The target is the bacterial MbtH protein: MSTSSSSSEAMYEVVVNQEGQYSIWPVIKALPQGWTKAGKQGSKEFCLEFVSEVWTDMRPLSLRARMESMQSS

The starting antibody Fv, with heavy (H:) and light (L:) chains each numbered sequentially: VH: QVQLVQSGAEVKKPGASVKVSCKASGYSFKSHLIHWVRQAPGQGLEWMGYIVPVNGNTKYHQNFKDRVTMTRDTSISTAYMELSRLRSDDTAVYYCARGTILFDSALIFDYWGQGTTVTVSS VL: DIVMSQSPSSLSASVGDRVTITCKSSQSIYDSGFNQNLLAWYQQKPGKSPKLLIYWASTRESGVPDRFSGSGSGTDFTLTISSLQPEDFATYYCQQSYYGWTFGQGTKLEIK

The two are predicted to dock like this:
Amino acid sequence: MSTSSSSSEAMYEVVVNQEGQYSIWPVIKALPQGWTKAGKQGSKEFCLEFVSEVWTDMRPLSLRARMESMQSS
Amino acid sequence: QVQLVQSGAEVKKPGASVKVSCKASGYSFKSHLIHWVRQAPGQGLEWMGYIVPVNGNTKYHQNFKDRVTMTRDTSISTAYMELSRLRSDDTAVYYCARGTILFDSALIFDYWGQGTTVTVSS
Amino acid sequence: DIVMSQSPSSLSASVGDRVTITCKSSQSIYDSGFNQNLLAWYQQKPGKSPKLLIYWASTRESGVPDRFSGSGSGTDFTLTISSLQPEDFATYYCQQSYYGWTFGQGTKLEIK
């Protein structure tokens, strides 16, 4: 935190991938491949709060689907 | 410099509760997760759960869900773990650890407290 | 839970030796969303808390000597110390973070 991204001025945004996983990304950087904006931005704390509210089942969607398929067999 | 400082050793009887504190400094307390991990004597590491300091949300491992409560006090940058109905096999060193969720270093424990020894004996 | 199995449970080696510790997960921990194997290695010296060495299977944490390296993918991972030093006496743990957080049982490295 204090050594690598002393970015008190930096704004972050919440990003999401096709596996339904969330992360926090600096707004000034191009989005990493495979990630899209989740529609929230602000401080790290604001973004972390949002992520903690929406990413409650942390299983990747593909893993979740495989686990549910095994149950139905 | 990131630092997590935990409360001192505890000796408890079976059936009691223990509350361990973890004071954070050197970073914004609300910007990271705090995880709790324990280590029984001569054993490996066991993840217990985490707390999100900005809002107090928690996630507990199923093995502890009925007995553990994690809280925090953001005014003093301190996280707490309380384990109730203690048994002798709860004797362990209890660690707090800082967790990340940023894309570049997601899902690791980059800084650890010094550990708190909890001994449960009759 | 995803089970992490380490081998060997312990080993003894001399200063200057190359040592390899393995870690196997009960299922793949490659995360296609992050495009990373979500595997970390920690060092723990007696009486001390764990210290992060490597994350994402092969990325060395800042300040970690380059004699430590990690490799592997999917279910099979290794930690290599290329030239063992006296200060490397410790127990080493792997840890997955693909689904939850689970640790291997540890590998105790003793230096002759």
């Amino acid at each position: 935190m204090s050594t690598s991204s002393s970015s008190s001025e930096a704004m972050y945004e919440v990003v999401v991938n096709q596996e339904g996983q969330y992360s926090i990304w600096p707004v000034i950087k191009a989005l990493p491949q495979g990630w899209t904006k989740a529609g929230k931005q602000g401080s790290k704390e604001f973004c972390l709060e949002f992520v903690s509210e929406v990413w409650t089942d942390m299983r990747p969607l593909s893993l979740r689907a495989r686990m549910e398929s095994m149950q139905s067999s | 410099q990131v630092q997590l400082v935990q409360s001192g050793a505890e000796v408890k009887k079976p059936g009691a509760s223990v509350k361990v504190s973890c004071k954070a400094s050197g970073y914004s307390f609300k910007s990271h997760l705090i995880h709790w991990v324990r280590q029984a004597p001569g054993q490996g590491l066991e993840w217990m759960g985490y707390i999100v300091p900005v809002n107090g949300n928690t996630k507990y491992h199923q093995n502890f869900k009925d007995r553990v409560t994690m809280t925090r006090d953001t005014s003093i940058s301190t996280a707490y773990m309380e384990l109730s109905r203690l048994r002798s096999d709860d004797t362990a060193v209890y660690y707090c650890a800082r967790g990340t969720i940023l894309f570049d270093s997601a899902l690791i424990f980059d800084y650890w407290g010094q550990g708190t020894t909890v001994t449960v004996s009759s | 839970d995803i089970v992490m199995s380490q081998s060997p449970s312990s080993l003894s080696a001399s200063v200057g030796d190359r040592v390899t510790i393995t870690c196997k997960s009960s299922q793949s921990i490659y995360d296609s969303g992050f495009n990373q194997n979500l595997l970390a290695w920690y060092q723990q010296k007696p009486g001390k808390s764990p210290k992060l060495l490597i994350y994402w299977a092969s990325t060395r944490e800042s300040g970690v000597p380059d004699r430590f390296s990690g490799s592997g993918s999917g279910t099979d991972f290794t930690l290599t110390i290329s030239s063992l030093q006296p200060e490397d006496f410790a127990t080493y743990y792997c840890q997955q973070s693909y689904y939850g957080w689970t640790f291997g049982q540890g590998t105790k490295l003793e230096i002759k």

All structures and binding effects here are computed predictions, and experiments might show something different.

## Mutant 1

Q: What does H:Tyr27→Phe + L:Tyr99→Arg, in CDR-H1 and CDR-L3, do to the starting design?

A: It brings a predicted loss. Neither residue at H:27 holds a steady target contact. L:Arg99 still lies against target Arg59 and Leu63 and also reaches Met67. Placing a positive charge beside target Arg59 may be costly, though the two changes are not tested separately.

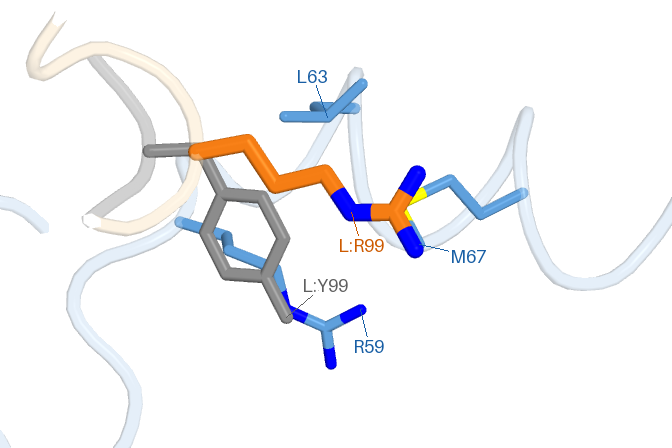
L:Tyr99→Arg is shown with the old side chain gray, the new one orange, and target Arg59, Leu63 and Met67 blue. The close-ups each come from a single predicted structure, whose polar contacts are dashed; the discussion ignores those that don't recur across predictions.

## Mutant 2

Q: Does H:Ile101→Leu, in CDR-H3, make a difference?

A: Predicted binding is about the same, so the starting design stays. The backbone hydrogen bond to target Ser23 persists, while the side chain trades target Ile24 and Trp55 for Leu48 and Val51. One set of hydrophobic contacts seems to be worth about as much as the other.

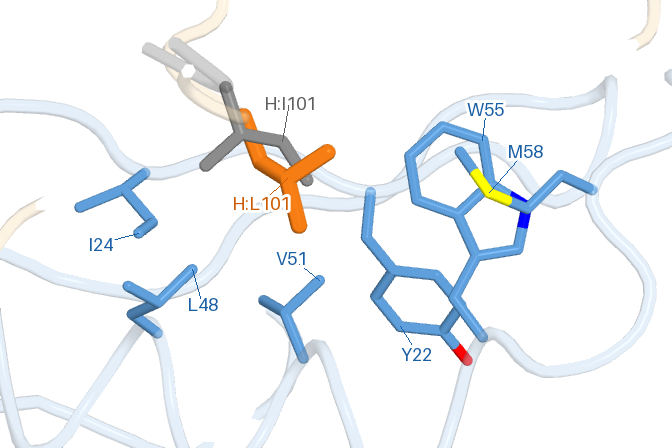
H:Ile101→Leu sits among target Ile24, Leu48, Val51 and Trp55.

## Mutant 3

Q: How does H:Asn55→Lys, in CDR-H2, fare?

A: It is computed to be roughly neutral and is not kept. The asparagine touches target Glu49 and hydrogen-bonds to Ser52, whereas the lysine forms a salt bridge with target Glu53. Elsewhere, L:Ser32 gains a hydrogen bond to target Glu19. The new interactions may simply offset those given up.

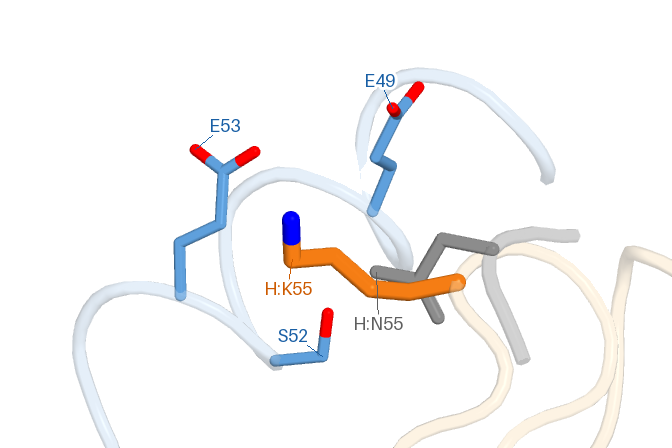
H:Asn55→Lys is drawn with target Glu49, Ser52 and Glu53.

## Mutant 4

Q: What about H:Asn55→Thr + L:Asp31→Asn, in CDR-H2 and CDR-L1?

A: The modelled interface is about as good as before, and the starting design remains. H:Thr55 retains the contact with target Glu49 and the hydrogen bond to Ser52, and L:Asn31 still bonds to target Gln21. H:Lys30 gains a salt bridge to target Glu45, and H:Asn57 a bond to the target's Ser52 backbone. Against that, hydrogen bonds from H:Ser28 to target Glu45 and from L:Gly33 to target Asn17 disappear.

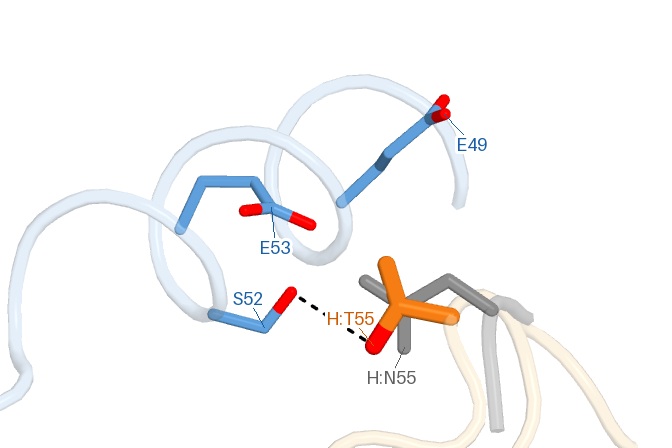
H:Asn55→Thr appears beside target Glu49, Ser52 and Glu53.

## Mutant 5

Q: What happens with H:Asn55→Thr alone?

A: This mutant is predicted to bind better and becomes the best design so far. Threonine preserves the asparagine's interactions and also rests against target Ser52, whose backbone now bonds to H:Asn57. A short, branched side chain with a hydroxyl appears to suit this helix surface. The comparison with mutant 4 suggests that L:Asp31→Asn cancels the benefit there.

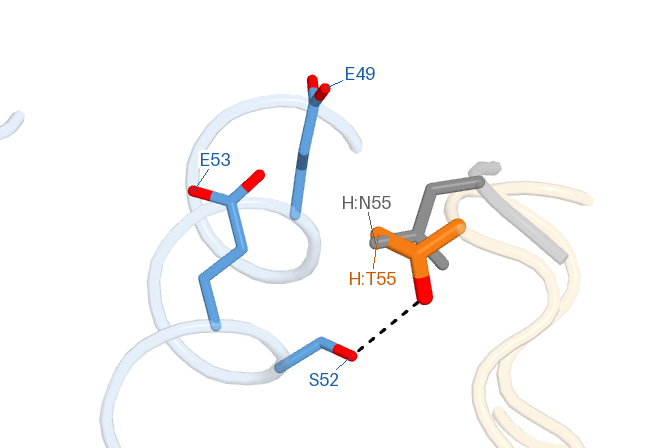
H:Asn55→Thr is shown with target Glu49, Ser52 and Glu53.

## Mutant 6

Q: With H:Thr55 in place, what follows from H:Ser31→Glu + H:Val54→Lys, in CDR-H1 and CDR-H2?

A: A large predicted loss follows. Beforehand, H:Ser31 touches target Lys44, and H:Val54 lies against target Leu48 and Glu49. The new charges look complementary to that helix, but the mutant cannot be placed reliably on the target, so no contacts explain the result. Long side chains may fit poorly here.

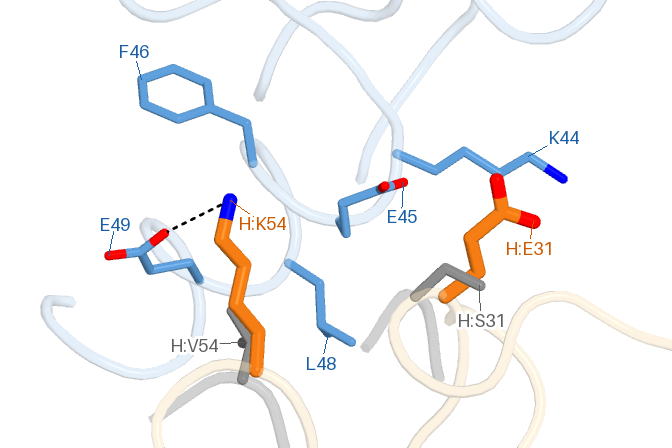
H:Ser31→Glu + H:Val54→Lys is drawn near target Lys44, Glu45, Leu48 and Glu49.

## Mutant 7

Q: How does the design respond to H:Ile101→Val + L:Gly33→Gln, in CDR-H3 and CDR-L1?

A: The modelled interface deteriorates. H:Val101 keeps the backbone bonds to target Ser23 and Ile24 but no longer reaches Leu48 or Val51. L:Gln33 lies against target Asn17, Glu19 and Trp35, yet lacks the glycine's backbone bond to Asn17, and L:Phe34 loses touch with target Gln21. Either change could be responsible.

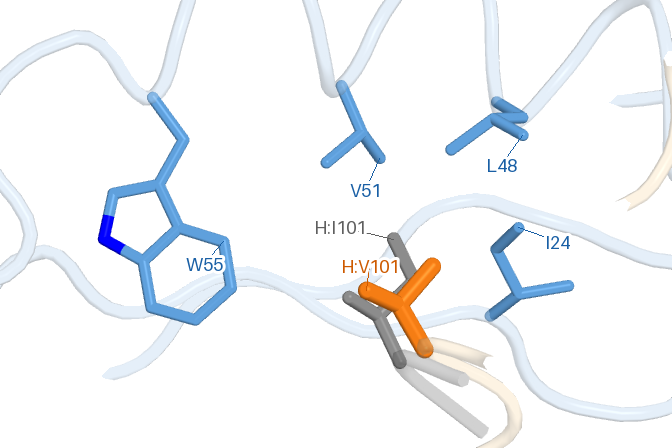
H:Ile101→Val appears with target Ile24, Leu48, Val51 and Trp55.

## Mutant 8

Q: What is the effect of H:Val54→His + H:Asn57→Tyr, both in CDR-H2?

A: The pair is computed to be strongly unfavorable. It replaces a valine that touches target Leu48 and Glu49 and an asparagine that hydrogen-bonds to target Ser52. Rings may be too bulky so close to the helix, but there is no trustworthy model of the complex to confirm it.

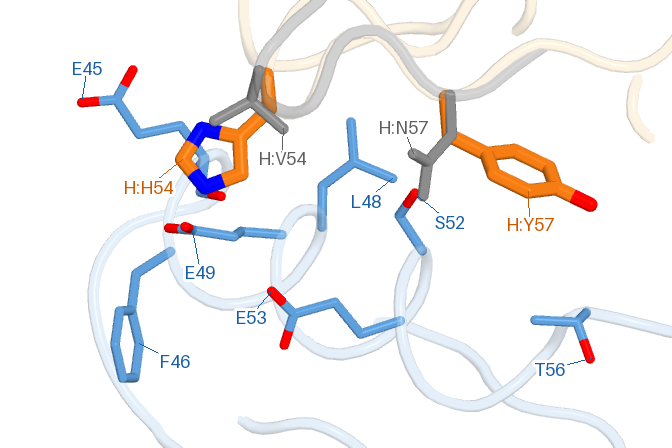
H:Val54→His + H:Asn57→Tyr is laid onto the earlier design's pose, near target Leu48, Glu49 and Ser52.

## Mutant 9

Q: Where does H:Leu33→Met + H:Ile101→Leu, in CDR-H1 and CDR-H3, lead?

A: It yields a predicted gain, and both changes carry forward. The contacts do not readily explain why. H:Met33 only grazes target Leu48, and H:Leu101 keeps target Leu48 and Val51 but holds Ile24 only through the backbone. H:Leu101 and H:Phe103 lose their backbone bonds to target Ser23, which L:Phe34 now touches. H:Leu101 is neutral in mutant 2, but that design lacks H:Thr55, so the methionine cannot take sole credit.

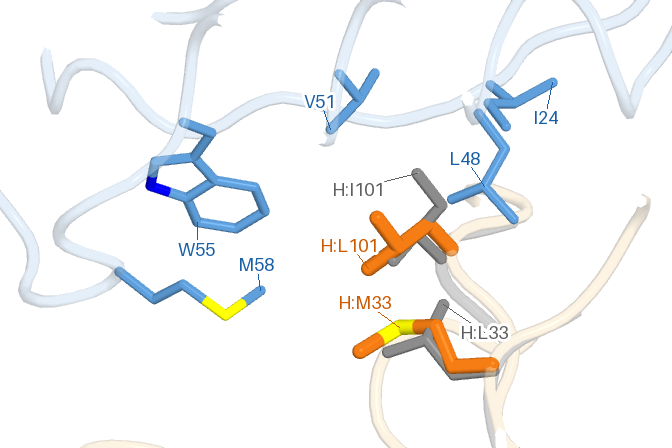
H:Leu33→Met + H:Ile101→Leu is shown among target Ile24, Leu48, Val51 and Trp55.

## Mutant 10

Q: What comes of H:Ser31→Thr + L:Asp31→Asn, in CDR-H1 and CDR-L1?

A: The mutant is predicted to bind far worse than the best design so far. The changed residues keep their respective partners, target Lys44 and Gln21. Despite some gains elsewhere, H:Leu101 loses target Leu48, and H:Phe103 loses target Ser23 and Pro32. These conservative changes may shift how CDR-H3 sits.

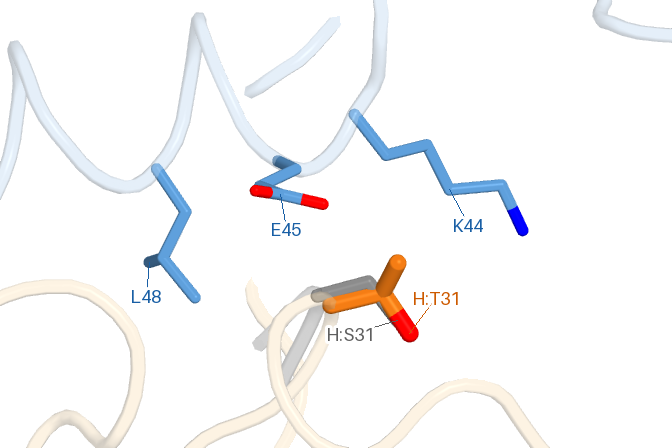
H:Ser31→Thr is drawn beside target Lys44, Glu45 and Leu48.

## Mutant 11

Q: And H:Ser31→Ile on its own?

A: The predicted loss is large. Isoleucine touches target Glu45 as well as Lys44, and backbone bonds to target Ser23 and Asn17 return, while L:Phe34 parts from target Ser23. These contacts do not account for the drop. Taken with mutants 6 and 10, it suggests that H:31 needs a small side chain.

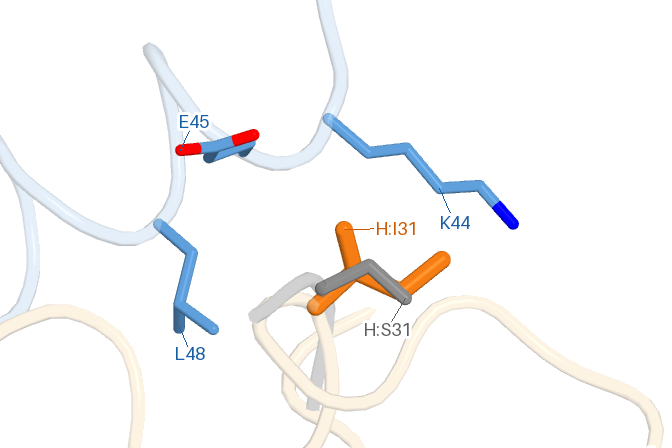
H:Ser31→Ile appears next to target Lys44, Glu45 and Leu48.

## Mutant 12

Q: How does H:Val52→Met + H:Phe103→Tyr, in CDR-H2 and CDR-H3, compare?

A: It is computed to be unfavorable. H:Met52 meets target Leu48 and Ser52, as the valine does. H:Tyr103 stays among target Trp25, Pro32 and Trp35, but its backbone bond moves from target Ile24 to Ser23, and H:Leu101 loses target Val51. The hydroxyl may sit badly in a nonpolar pocket, or the longer methionine may crowd the helix.

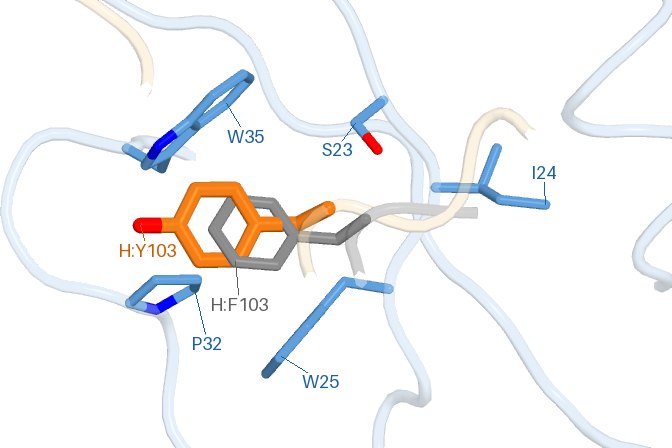
H:Phe103→Tyr is shown with target Ser23, Ile24, Trp25, Pro32 and Trp35.

## Mutant 13

Q: What does H:Asp104→Glu do in CDR-H3?

A: Predicted binding hardly moves, and the aspartate stays. Either acid forms a salt bridge with target Lys29, whose flexible side chain can probably absorb the difference in length.

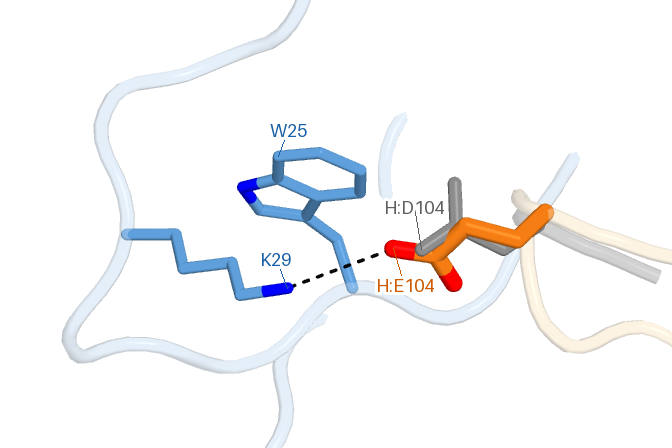
H:Asp104→Glu is drawn with target Trp25 and Lys29.

## Mutant 14

Q: How does H:Gly99→Met + H:Leu102→Asp, in the same loop, turn out?

A: The modelled interface improves, making this the best design so far. H:Leu102 lies against target Tyr12, Ile24 and Lys44, whereas H:Asp102 forms a salt bridge with that lysine. H:Met33 settles against target Leu48, H:Leu101 against target Ile24, and L:Gly33 regains its bond to target Asn17. Charge pairing is a plausible cause, but H:Met99, which like the glycine has no lasting target contact, may help by shaping the loop.

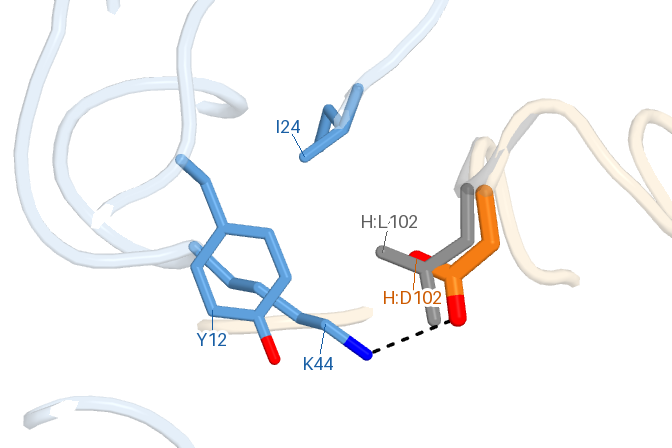
H:Leu102→Asp sits near target Tyr12, Ile24 and Lys44.

## Mutant 15

Q: What happens when CDR-L3 carries L:Tyr98→Glu + L:Tyr99→Gln?

A: Binding is predicted to be much worse. L:Tyr98 covers target Pro60 and Leu63, and L:Tyr99 covers target Arg59, Leu63 and Met67. The mutant's placement is uncertain, so its contacts are unknown, but polar side chains probably replace rings poorly on this largely hydrophobic patch.

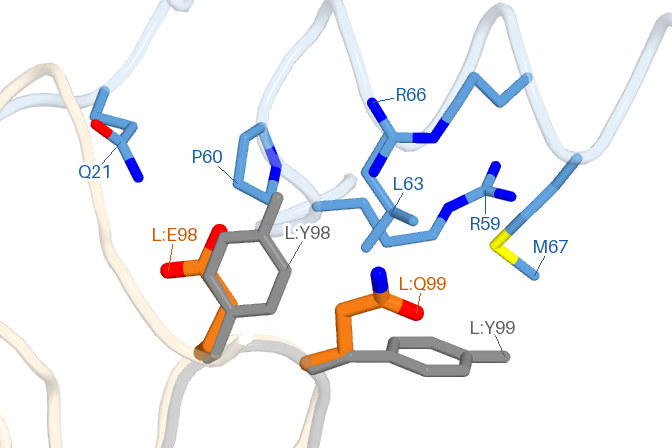
L:Tyr98→Glu + L:Tyr99→Gln is overlaid on the earlier design's pose, with target Arg59, Pro60, Leu63 and Met67.

## Mutant 16

Q: What results from H:Asn57→Leu + L:Asp31→Trp, in CDR-H2 and CDR-L1?

A: The result is a large predicted loss, and no dependable binding arrangement emerges. Leucine's side chain cannot reproduce the hydrogen bonding of H:Asn57 to target Ser52, and tryptophan is far bulkier than the aspartate that bonds to target Gln21. Either or both may matter.

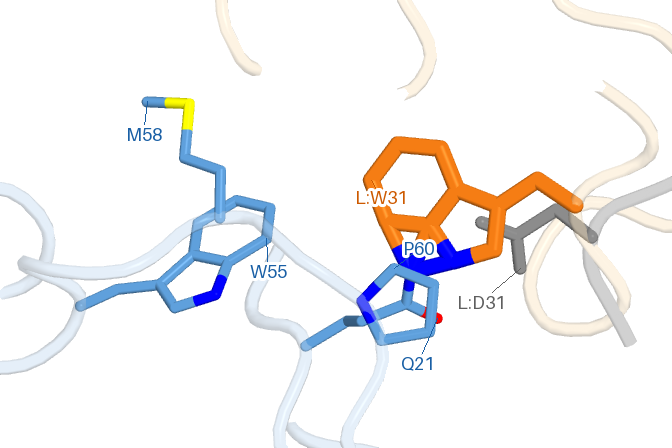
L:Asp31→Trp is shown with target Gln21, Trp55, Met58 and Pro60.

## The best design and what the target favors

Mutant 14 is the best overall and is predicted to bind far better than the start. It carries H:Leu33→Met + H:Asn55→Thr + H:Gly99→Met + H:Ile101→Leu + H:Leu102→Asp, with the light chain unchanged.

Its sequence: VH: QVQLVQSGAEVKKPGASVKVSCKASGYSFKSHMIHWVRQAPGQGLEWMGYIVPVTGNTKYHQNFKDRVTMTRDTSISTAYMELSRLRSDDTAVYYCARMTLDFDSALIFDYWGQGTTVTVSS VL: DIVMSQSPSSLSASVGDRVTITCKSSQSIYDSGFNQNLLAWYQQKPGKSPKLLIYWASTRESGVPDRFSGSGSGTDFTLTISSLQPEDFATYYCQQSYYGWTFGQGTKLEIK

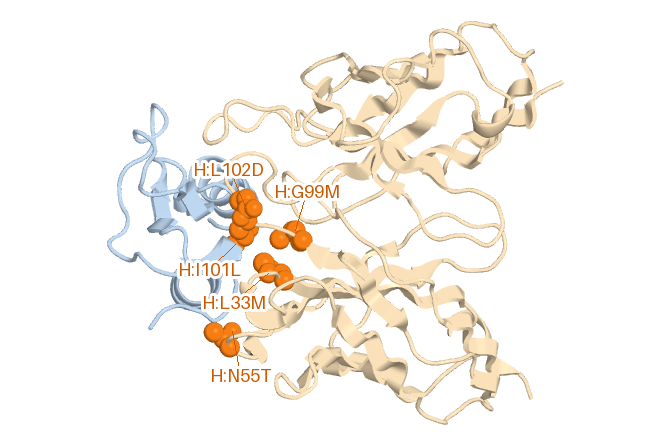
The whole final complex shows the target in pale blue and the binder in pale orange, with side chains that differ from the start as orange spheres.

Along the target helix from Lys44 to Glu53, the predictions favor compact side chains: serine at H:31, valines at H:52 and H:54, and H:Thr55 and H:Asn57 for hydrogen bonding to target Ser52.

In CDR-H3, they favor a hydrophobic residue at H:101 long enough to span target Ile24, Leu48 and Val51, and phenylalanine at H:103 among target Trp25, Pro32 and Trp35. H:Leu101 is favored together with H:Met33, and H:Asp102, facing target Lys44, together with H:Met99. Either acid serves at H:104. On the light chain, they favor keeping L:Asp31 for target Gln21, L:Gly33 for target Asn17 and Trp35, and L:Tyr98 and L:Tyr99 around target Leu63.

The clearest thing the predictions disfavor is a larger residue at H:31. On the evidence of paired changes, they also argue against adding bulk at H:52, H:54 or H:57, replacing L:Asp31, and exchanging the CDR-L3 rings for flexible polar or charged side chains.